# Fitting a minibinder to a DUF4097 protein

The target is a DUF4097 domain-containing protein from Cytophagia, and the sequence used here may represent just one domain.

Target sequence: MKNVKFYLLLSLALLFLHAEAQKRDDTPYMTKDFAENNLSNLRVQTSGGSIQVEGTRNSGVRVEMYIRGNSWNGNDISDEELKERLDDYELVVRREGTTVVAMARPKDSNGMNWKKGLSISFKVFTPRSMTTDLKTSGGSIRMASLEGEHSFKTSGGSIKIKDMKGKMQGRTSGGSIEAYDCSDEVDLITSGGSIKAGSMIGNIRLVTSGGSITLGQMDGNVVAATSGGSIKGDDITGELDAKTSGGSIRLTKMAASVKARTSAGSIDADFDSLGKYLSLSTSAGSVNVSMPLNKGMDLDLRGNKVSIPLRNFNGTSEKNRVQGSMNGGGISVQLSASSGSVNVNQ

Its binding site runs across repeated strands joined by turns rich in serine and glycine. Two tryptophans sit in loops at one end, while basic and small hydrophobic side chains lie toward the other. The binder is a helical protein of 93 residues.

Starting sequence: DLEDLTPEEREEFASSPYGQFANMSKELKEKVKDEFIKYVREELPEDIAESIVSNIEAGNYNPDSFDVDEEIKDKLHNWAIGIVKEVLAEAEQ

Structure prediction before any mutation:
């Protein structure tokens, strides 16, 4: 009997210690549930913290608020200091009609010592059908399993979205963007970060200034633009409009109509099949294309040197220019390298 | 600049803290850089801090490109935003 009582007491102590550790690590500062079944809009605005929204509920909205200090050691702020710092913040978690509002911001941003500021994060669980408007400053935004219209913006943090359907506009200035399994209308812009996107269907626009763009498994109308970075695409069906200025463009497993342009970089494209048109242009680099040559094409190729295996061709073929119809014409193929070569292989 | 952006999109990025940093004079950019490096060294373990400082001194100011976890990247973004705002407020006095 002594051993049974000892093990029971020890088991209770271990459960208590585990519960305490779990509470300290993952306990939200505030939790609020909205049980209404007509909630159709979510607005979240915070400063410094992250926003995460998951469309996994059958009905109703749950809002969890998490508060941490903004310094490396700020996760260890005492409850007393936390309450003191919170006096400088406006916190709102409420329902306004069919809208759930979660807001956290400083009462006076001009006088606030940012080193002693708080990182106030929200994790929100909604039904799948939801219109969202999400804003933070330095924190990241994560969204999953939502269908509707979405506007989301951070100044510094990253954006990660998955399993989204509908119309979405995402913006960050400093952060990178990752988007997977999204459909319909996708419009994502960063200034300094890179963009990674995959498994998308619909009208997709991806723009950065300083970062690179990586695309995979795209089906639809894709626009990818950067200024300083490179563009890499794999397994794209439909239409691609790719543009950079300083970087190179590399495309593989293409089954699309493609327009691609750069100034300083080269363009390398490998097609499994051609679409309705192909237009590749660079100034300082070269254009290298691997594609089927058994289709009817209307060629306009220009460069310091042009190399293409011609079959059934009617037109002009010179070392720096090829213009004419191949296999009876049809697909418009325009390749230009102002200071480089144009090379086409099978 | 990006020709695919609308005038509204260009203005939105220009008014952001990172856009404001990009448009700063060389003197103000150096002040932001120096304050960011100072705070990184004060707050982070030495090996992490010196890795970040090495990136900044090589001209890489984007925390998303640093080899650190996402929570640290979020904090670095908050610090950079705070420093940009502080330097701009001081310069307008």
């Amino acid at each position: 009997m002594k051993n049974v009582k000892f093990y029971l007491l020890l088991s209770l102590a271990l459960l208590f210690l585990h519960a305490e550790a779990q509470k300290r690590d993952d306990t939200p500062y505030m939790t609020k549930d909205f049980a209404e079944n007509n909630l159709s809009n979510l607005r979240v605005q915070t400063s410094g913290g992250s926003i995460q929204v998951e469309g996994t509920r059958n009905s109703g909205v749950r809002v969890e608020m998490y508060i941490r200090g903004n310094s490396w050691n700020g996760n260890d702020i005492s409850d007393e200091e936390l309450k003191e710092r919170l006096d400088d913040y406006e916190l709102v978690v409420r329902r306004e009609g069919t809208t759930v509002v979660a807001m956290a911001r400083p009462k006076d941003s001009n006088g606030m010592n940012w080193k002693k500021g708080l990182s106030i994060s929200f994790k929100v669980f909604t039904p799948r059908s939801m219109t969202t408007d999400l804003k933070t400053s330095g924190g990241s935004i994560r969204m999953a399993s939502l269908e509707g219209e979405h506007s989301f913006k951070t100044s510094g943090g990253s954006i990660k979205i998955k399993d989204m359907k509908g119309k979405m506009q995402g913006r960050t200035s400093g952060g990178s963007i990752e988007a997977y399994d999204c459909s319909d209308e996708v419009d994502l812009i960063t200034s300094g970060g890179s963009i990674k996107a995959g498994s998308m269907i619909g009208n997709i626009r991806l723009v950065t200034s300083g970062g690179s763009i990586t695309l995979g498994q795209m089906d639809g109308n894709v626009v990818a633009a950067t200024s300083g970075g490179s563009i890499k695409g794999d397994d794209i069906t439909g239409e691609l409009d790719a543009k950079t200025s300083g970087g190179s463009i590399r495309l593989t497993k293409m089954a699309a109509s493609v327009k691609a342009r750069t100034s300083a970089g080269s363009i390398d494209a490998d097609f499994d099949s051609l679409g309705k048109y192909l237009s590749l242009s660079t100034s300082a680099g070269s254009v290298n294309v691997s594609m089927p040559l058994n289709k009817g094409m209307d060629l306009d190729l220009r460069g310091n040197k042009v190399s293409i295996p011609l079959r059934n061709f009617n037109g002009t073929s010179e070392k720096n220019r090829v213009q004419g119809s191949m296999n009876g014409g049809g697909i418009s193929v325009q390749l230009s390298a102002s200071s480089g070569s144009v090379n086409v292989n099978q | 600049d990006l020709e695919d952006l609308t005038p509204e999109e260009r203005e939105e990025f220009a008014s952001s803290p990172y856009g404001q940093f990009a448009n700063m004079s060389k003197e103000l950019k150096e002040k932001v850089k120096d304050e960011f490096i100072k705070y990184v060294r004060e707050e982070l373990p030495e090996d992490i801090a010196e890795s970040i400082v090495s990136n900044i001194e090589a001209g890489n100011y984007n925390p998303d490109s640093f080899d650190v976890d996402e929570e640290i990247k979020d904090k670095l973004h908050n610090w950079a935003i705070g420093i940009v705002k502080e330097v701009l407020a001081e310069a307008e006095q």

All structures and binding effects here are predictions from modelled interfaces, not measurements. Each step mutates the parent sequence, meaning the best design so far.

## The binder's loops

Carrying L2R+D64L, the complex is predicted to be far less stable than with the parent sequence. The binder's Leu2 rests against the target's Thr208, Ser209 and Ser227, and arginine trades that packing for hydrogen bonds to the first two. Binder Asp64 hydrogen-bonds to both the backbone and side chain of target Ser176, which leucine can only lean on. Binder Glu3 and Asn62 also lose polar contacts, so the cost may extend beyond the mutated positions.

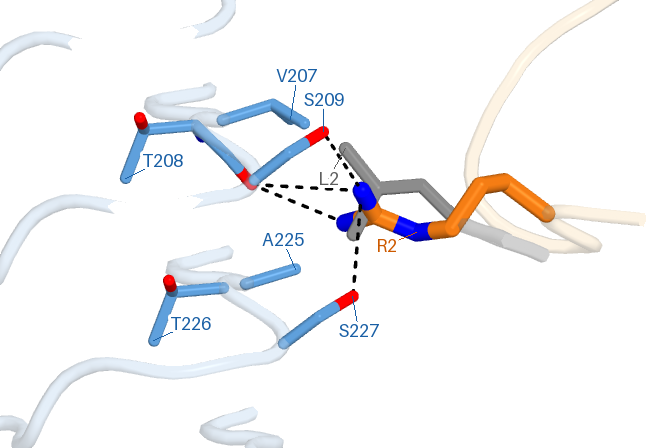
L2R near target Thr208, Ser209 and Ser227, with the old side chain gray, the new one orange and target residues blue. Throughout, dashed lines are the polar contacts of just the one model drawn; some don't hold up in repeat predictions, and the text doesn't count them.

Engineered into the parent sequence, D64R+E70R greatly loosens predicted binding. The model cannot place this variant reliably, so only the old contacts offer clues. Besides Asp64's bonds, the binder gives up Glu70, a fifth-helix residue that forms salt bridges with target Arg142 and Lys160. Arginine there could be repelled, though either mutation might be responsible.

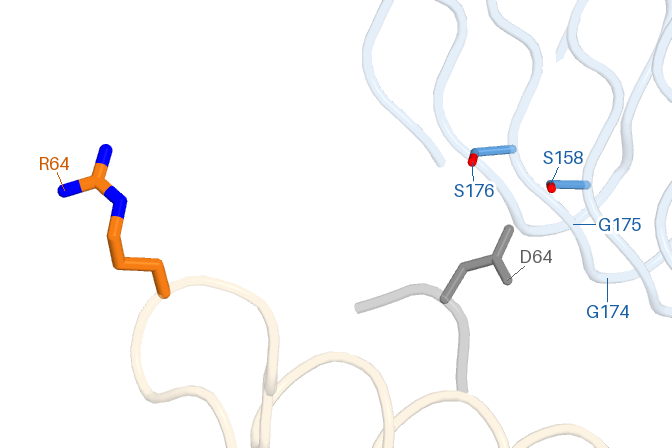
D64R, overlaid on the earlier design's pose, beside target Ser158, Gly174, Gly175 and Ser176.

## Glycine turns and hydrophobic patches

Once Y18F+N78G is in the sequence, expected affinity is lower. Without its hydroxyl, the ring at position 18 in the binder's second helix shifts from target Ser155 and Gly156 toward Ser191 and Gly192. In the fifth helix, Asn78 hydrogen-bonds to target Asn70 and the backbones of Gly48 and Gly138, whereas glycine only grazes Gly138. An amide suits such exposed backbone, and losing it plausibly contributes.

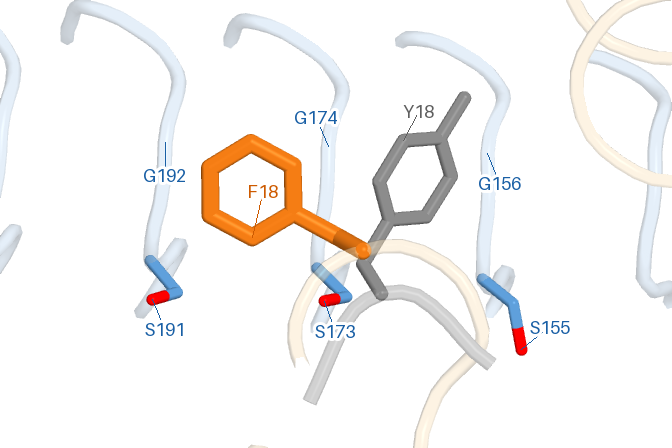
Y18F among target Ser155, Gly156, Ser173, Gly174, Ser191 and Gly192.

With L44M+I81T, binding is expected to stay about level, and the parent sequence is retained. Methionine at binder loop position 44 lies against target Trp72, as leucine does. Binder Ile81 only skims the target's turns, and threonine makes no lasting contact. Elsewhere the binder gains packing on Trp72 but loses contacts with Gly138, changes that may offset each other.

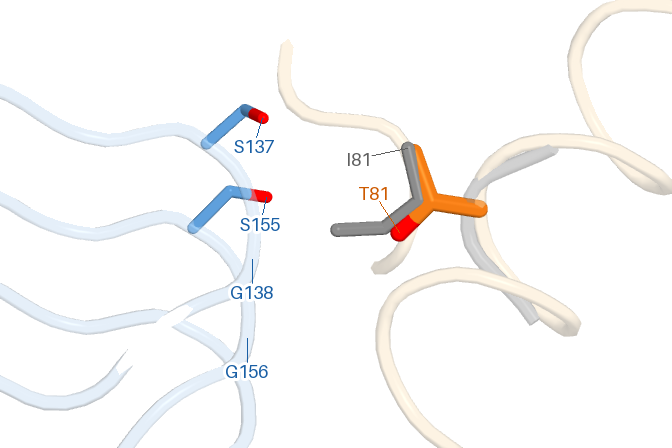
I81T near target Ser137, Gly138, Ser155 and Gly156.

Here L5E+I83A sharply lowers predicted binding, and no dependable pose emerges. In the parent sequence, Leu5 in the opening loop covers target Ile189 and Val207, while Ile83 in the fifth helix meets target Trp114. Putting a charge on one greasy patch and shortening the side chain at the other could each do harm.

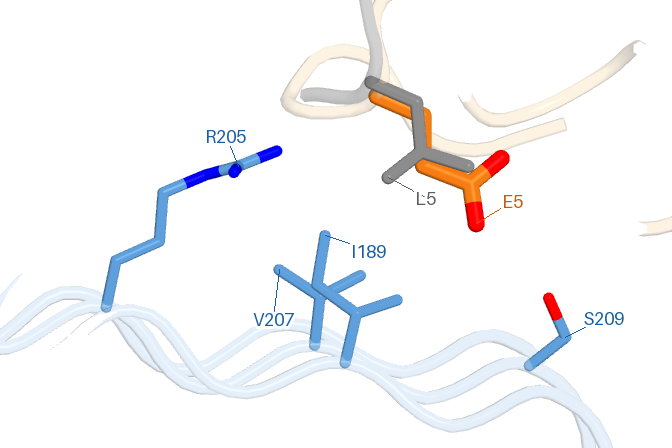
L5E with target Ile189, Arg205, Val207 and Ser209.

In this binder, L44A+D64P reduces modelled binding. Alanine still reaches target Trp72, though with less surface to offer. Proline keeps none of Asp64's steady contacts, and binder Asn62 again loses its hydrogen bonds to the backbones of target Gly174 and Gly192. This suggests that the aspartate helps seat its whole loop.

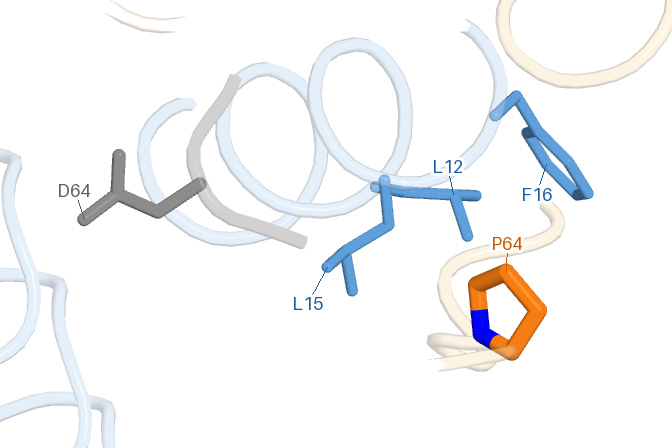
D64P, with the old binder overlaid on the new pose and target Leu12, Leu15 and Phe16 drawn.

## Along the fifth helix

With E70L+W79Y, the modelled complex appears much less stable, and its arrangement is uncertain. Leucine cannot form the salt bridges of binder Glu70. Binder Trp79 packs against target Trp114 and hydrogen-bonds to the backbone of target Asn70, and tyrosine's different shape may not allow both. The two effects cannot be separated.

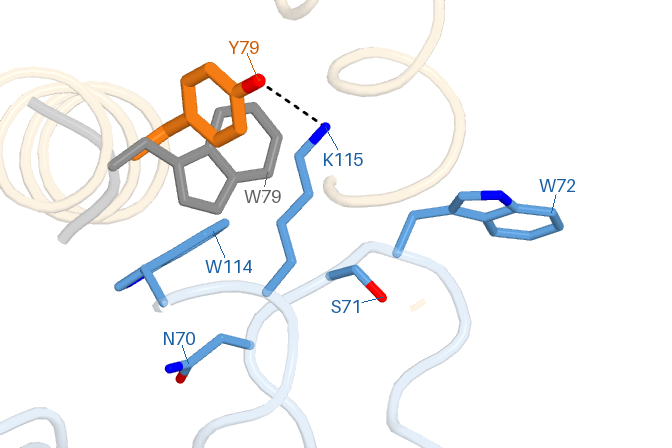
W79Y beside target Asn70, Ser71, Trp72, Trp114 and Lys115.

Introducing E70Y+N78D weakens predicted binding severely, again without a trustworthy pose. Tyrosine removes the charge at binder position 70 and adds bulk. Aspartate is about the size of Asn78, but its side chain cannot donate hydrogen bonds, and its charge probably sits poorly against the target's backbone carbonyls.

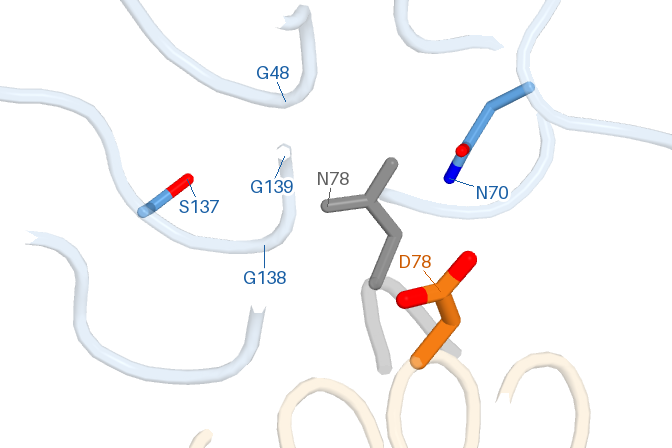
N78D, overlaid on the earlier design's pose, with target Gly48, Asn70, Ser137, Gly138 and Gly139.

Once L44F+K75L is in place, predicted affinity is higher, and this variant becomes the parent sequence. Phenylalanine keeps the contact with target Trp72, now ring against ring. Binder Lys75 gives up a hydrogen bond to the backbone of target Ser71, while its replacement, leucine, packs against target Asn70 and Ser71. Binder Asp1 also gains a backbone hydrogen bond to target Ser227. Closer packing around the Trp72 loop is a reasonable explanation, with credit belonging to the pair.

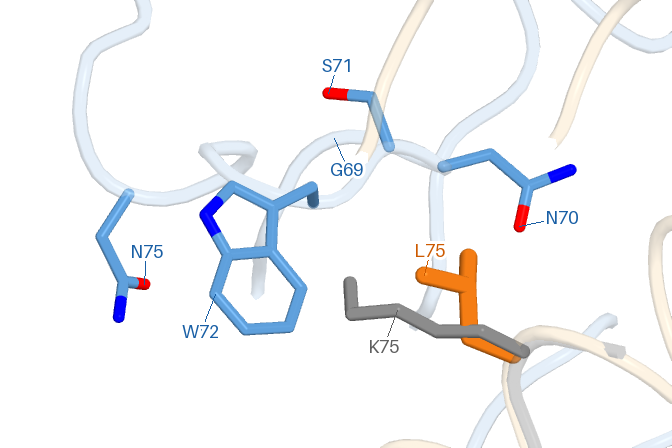
K75L beside target Gly69, Asn70, Ser71, Trp72 and Asn75.

For D64R+D74N, binding is expected to fall far below that of the parent sequence. Arginine at binder position 64 leaves target Ser176 for Gly156 and Gly157. Binder Asp74 packs against target Gly139 and Ser140 and bonds to the serine's backbone and side chain, but asparagine keeps only the side-chain bond. Binder Asn78 loses hydrogen bonds too. Carboxylates may suit these turns because they can accept bonds from backbone NH groups and hydroxyls together.

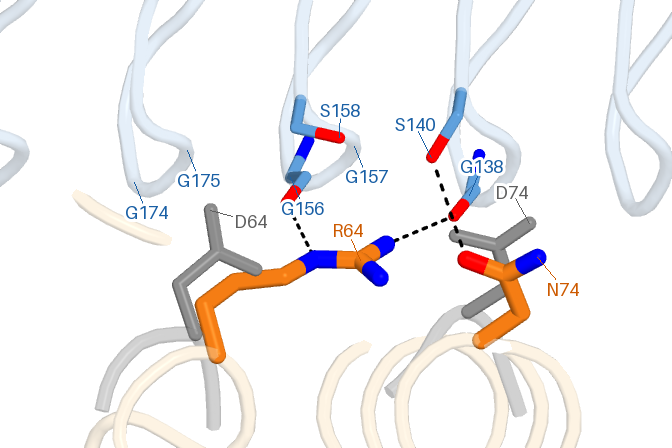
D64R+D74N among target Gly138, Ser140, Gly156, Gly157, Ser158, Gly174 and Gly175.

Here I83L+E90D keeps predicted binding roughly steady, and neither mutation is kept. Leucine takes over the packing of binder Ile83 against target Trp114, suggesting that a similarly sized hydrophobic group is enough. Binder position 90 has no persistent target contact with either acid.

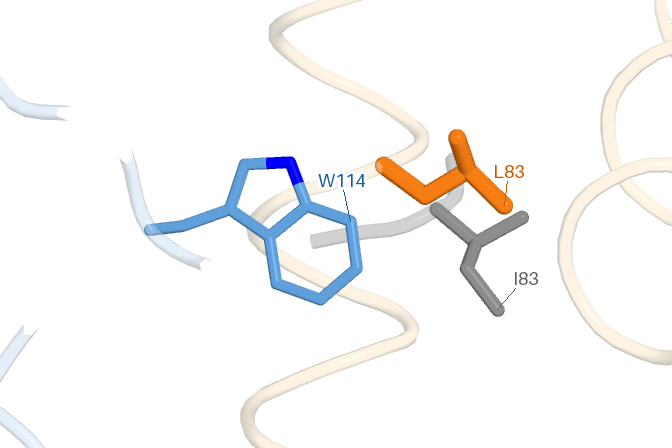
I83L next to target Trp114.

E12D+E70V makes little difference to modelled binding, so the parent sequence stands. Shortening Glu12 in the binder's first helix breaks its salt bridge with target Lys153. Valine at binder position 70 loses the salt bridges to target Arg142 and Lys160 and the hydrogen bonds to Ser140 and Ser158. The contacts do not explain this tolerance. It does caution against blaming the earlier drops simply on the loss of Glu70.

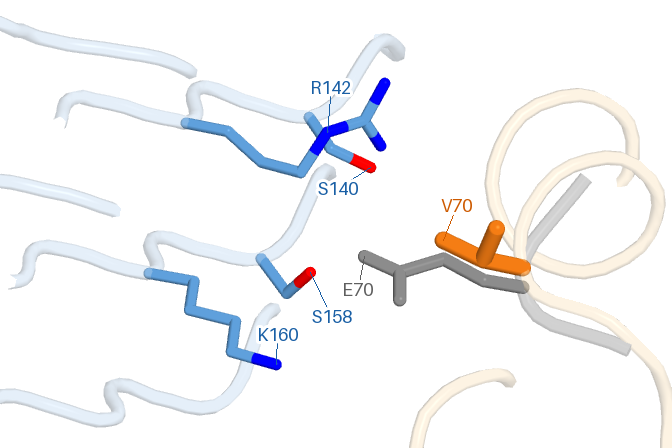
E70V near target Ser140, Arg142, Ser158 and Lys160.

## The first helix and the serine-lined surface

Carrying F13M+G82N, the complex is predicted to be more stable, and both mutations go forward. In the binder's first helix, Phe13 touches target Ser173 and Ser191, while methionine here keeps only Ser191. In the fifth helix, Gly82 hardly reaches target Trp114, but asparagine packs against it. That added surface may help, although several contacts disappear elsewhere and the cause remains unclear.

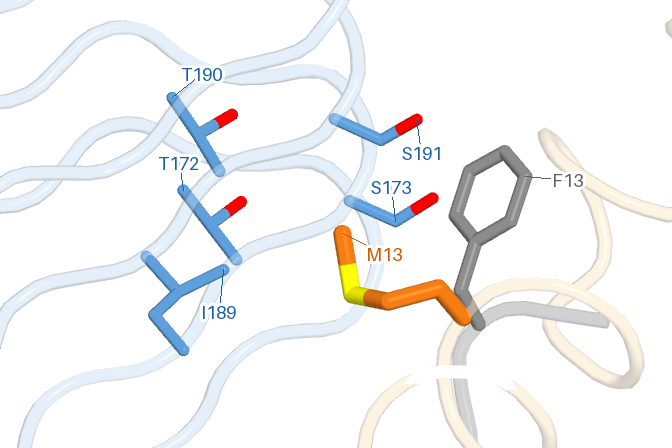
F13M with target Thr172, Ser173, Ile189, Thr190 and Ser191.

Added to the parent sequence, S16E+D74E tightens predicted binding, and the pair is kept. Binder Ser16, just past the first helix, hydrogen-bonds to target Ser173. Glutamate instead forms a salt bridge with target Lys153 and a hydrogen bond to Ser155. Binder Glu74 preserves both of aspartate's bonds to target Ser140. The new charge pair is a plausible contributor, though the binder's Glu70 loses its bridge to target Lys160 and neither mutation is tested alone.

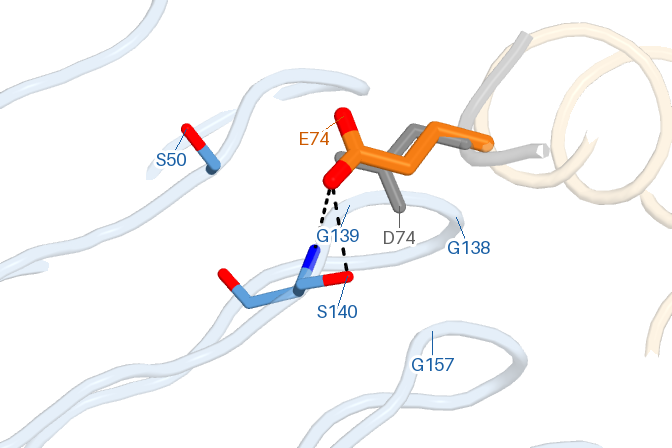
D74E beside target Ser50, Gly138, Gly139, Ser140 and Gly157.

## What this target wants

The best design overall combines F13M+S16E+L44F+D74E+K75L+G82N. It has a confidently modelled interface and is predicted to bind far better than the starting design.

Final sequence: DLEDLTPEEREEMASEPYGQFANMSKELKEKVKDEFIKYVREEFPEDIAESIVSNIEAGNYNPDSFDVDEEIKELLHNWAINIVKEVLAEAEQ

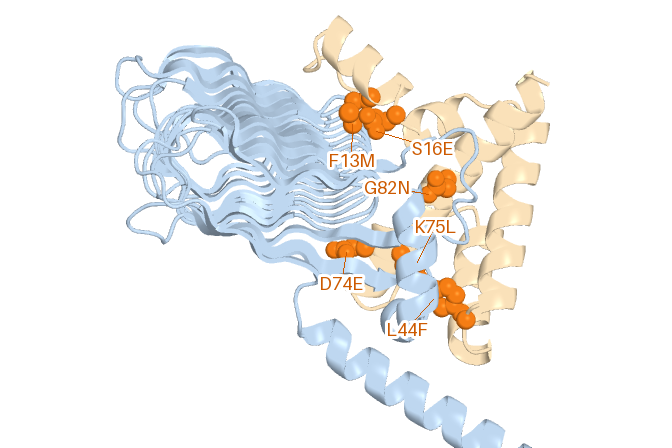
The final complex, with the target pale blue, the binder pale orange and side chains that differ from the start as orange spheres.

Because the mutations come in pairs, lessons about single positions are inferences. Along the target's serine and glycine turns, the predictions favor hydrogen-bonding side chains on the binder: aspartate at 64, either acid at 74 and asparagine at 78. Binder Tyr18 and His77 lie against these turns too.

Around the target's tryptophans, the predictions favor ample packing. Binder Phe44 meets Trp72, with Leu75 on the same target loop, while Trp79, Asn82 and isoleucine or leucine at 83 meet Trp114. Toward the other end, the favored design keeps Leu5 over target Ile189 and Val207, Met13 against Ser191, and glutamates at 3, 9 and 16 facing the target's basic residues. The binder's salt bridges from positions 12 and 70 appear more dispensable.

The models argue against replacing binder Asp64 or Asn78, neutralizing position 74, putting a charge at 5, swapping out Trp79, or trimming 44 or 83 to alanine. Each belongs to a pair with weaker predicted binding.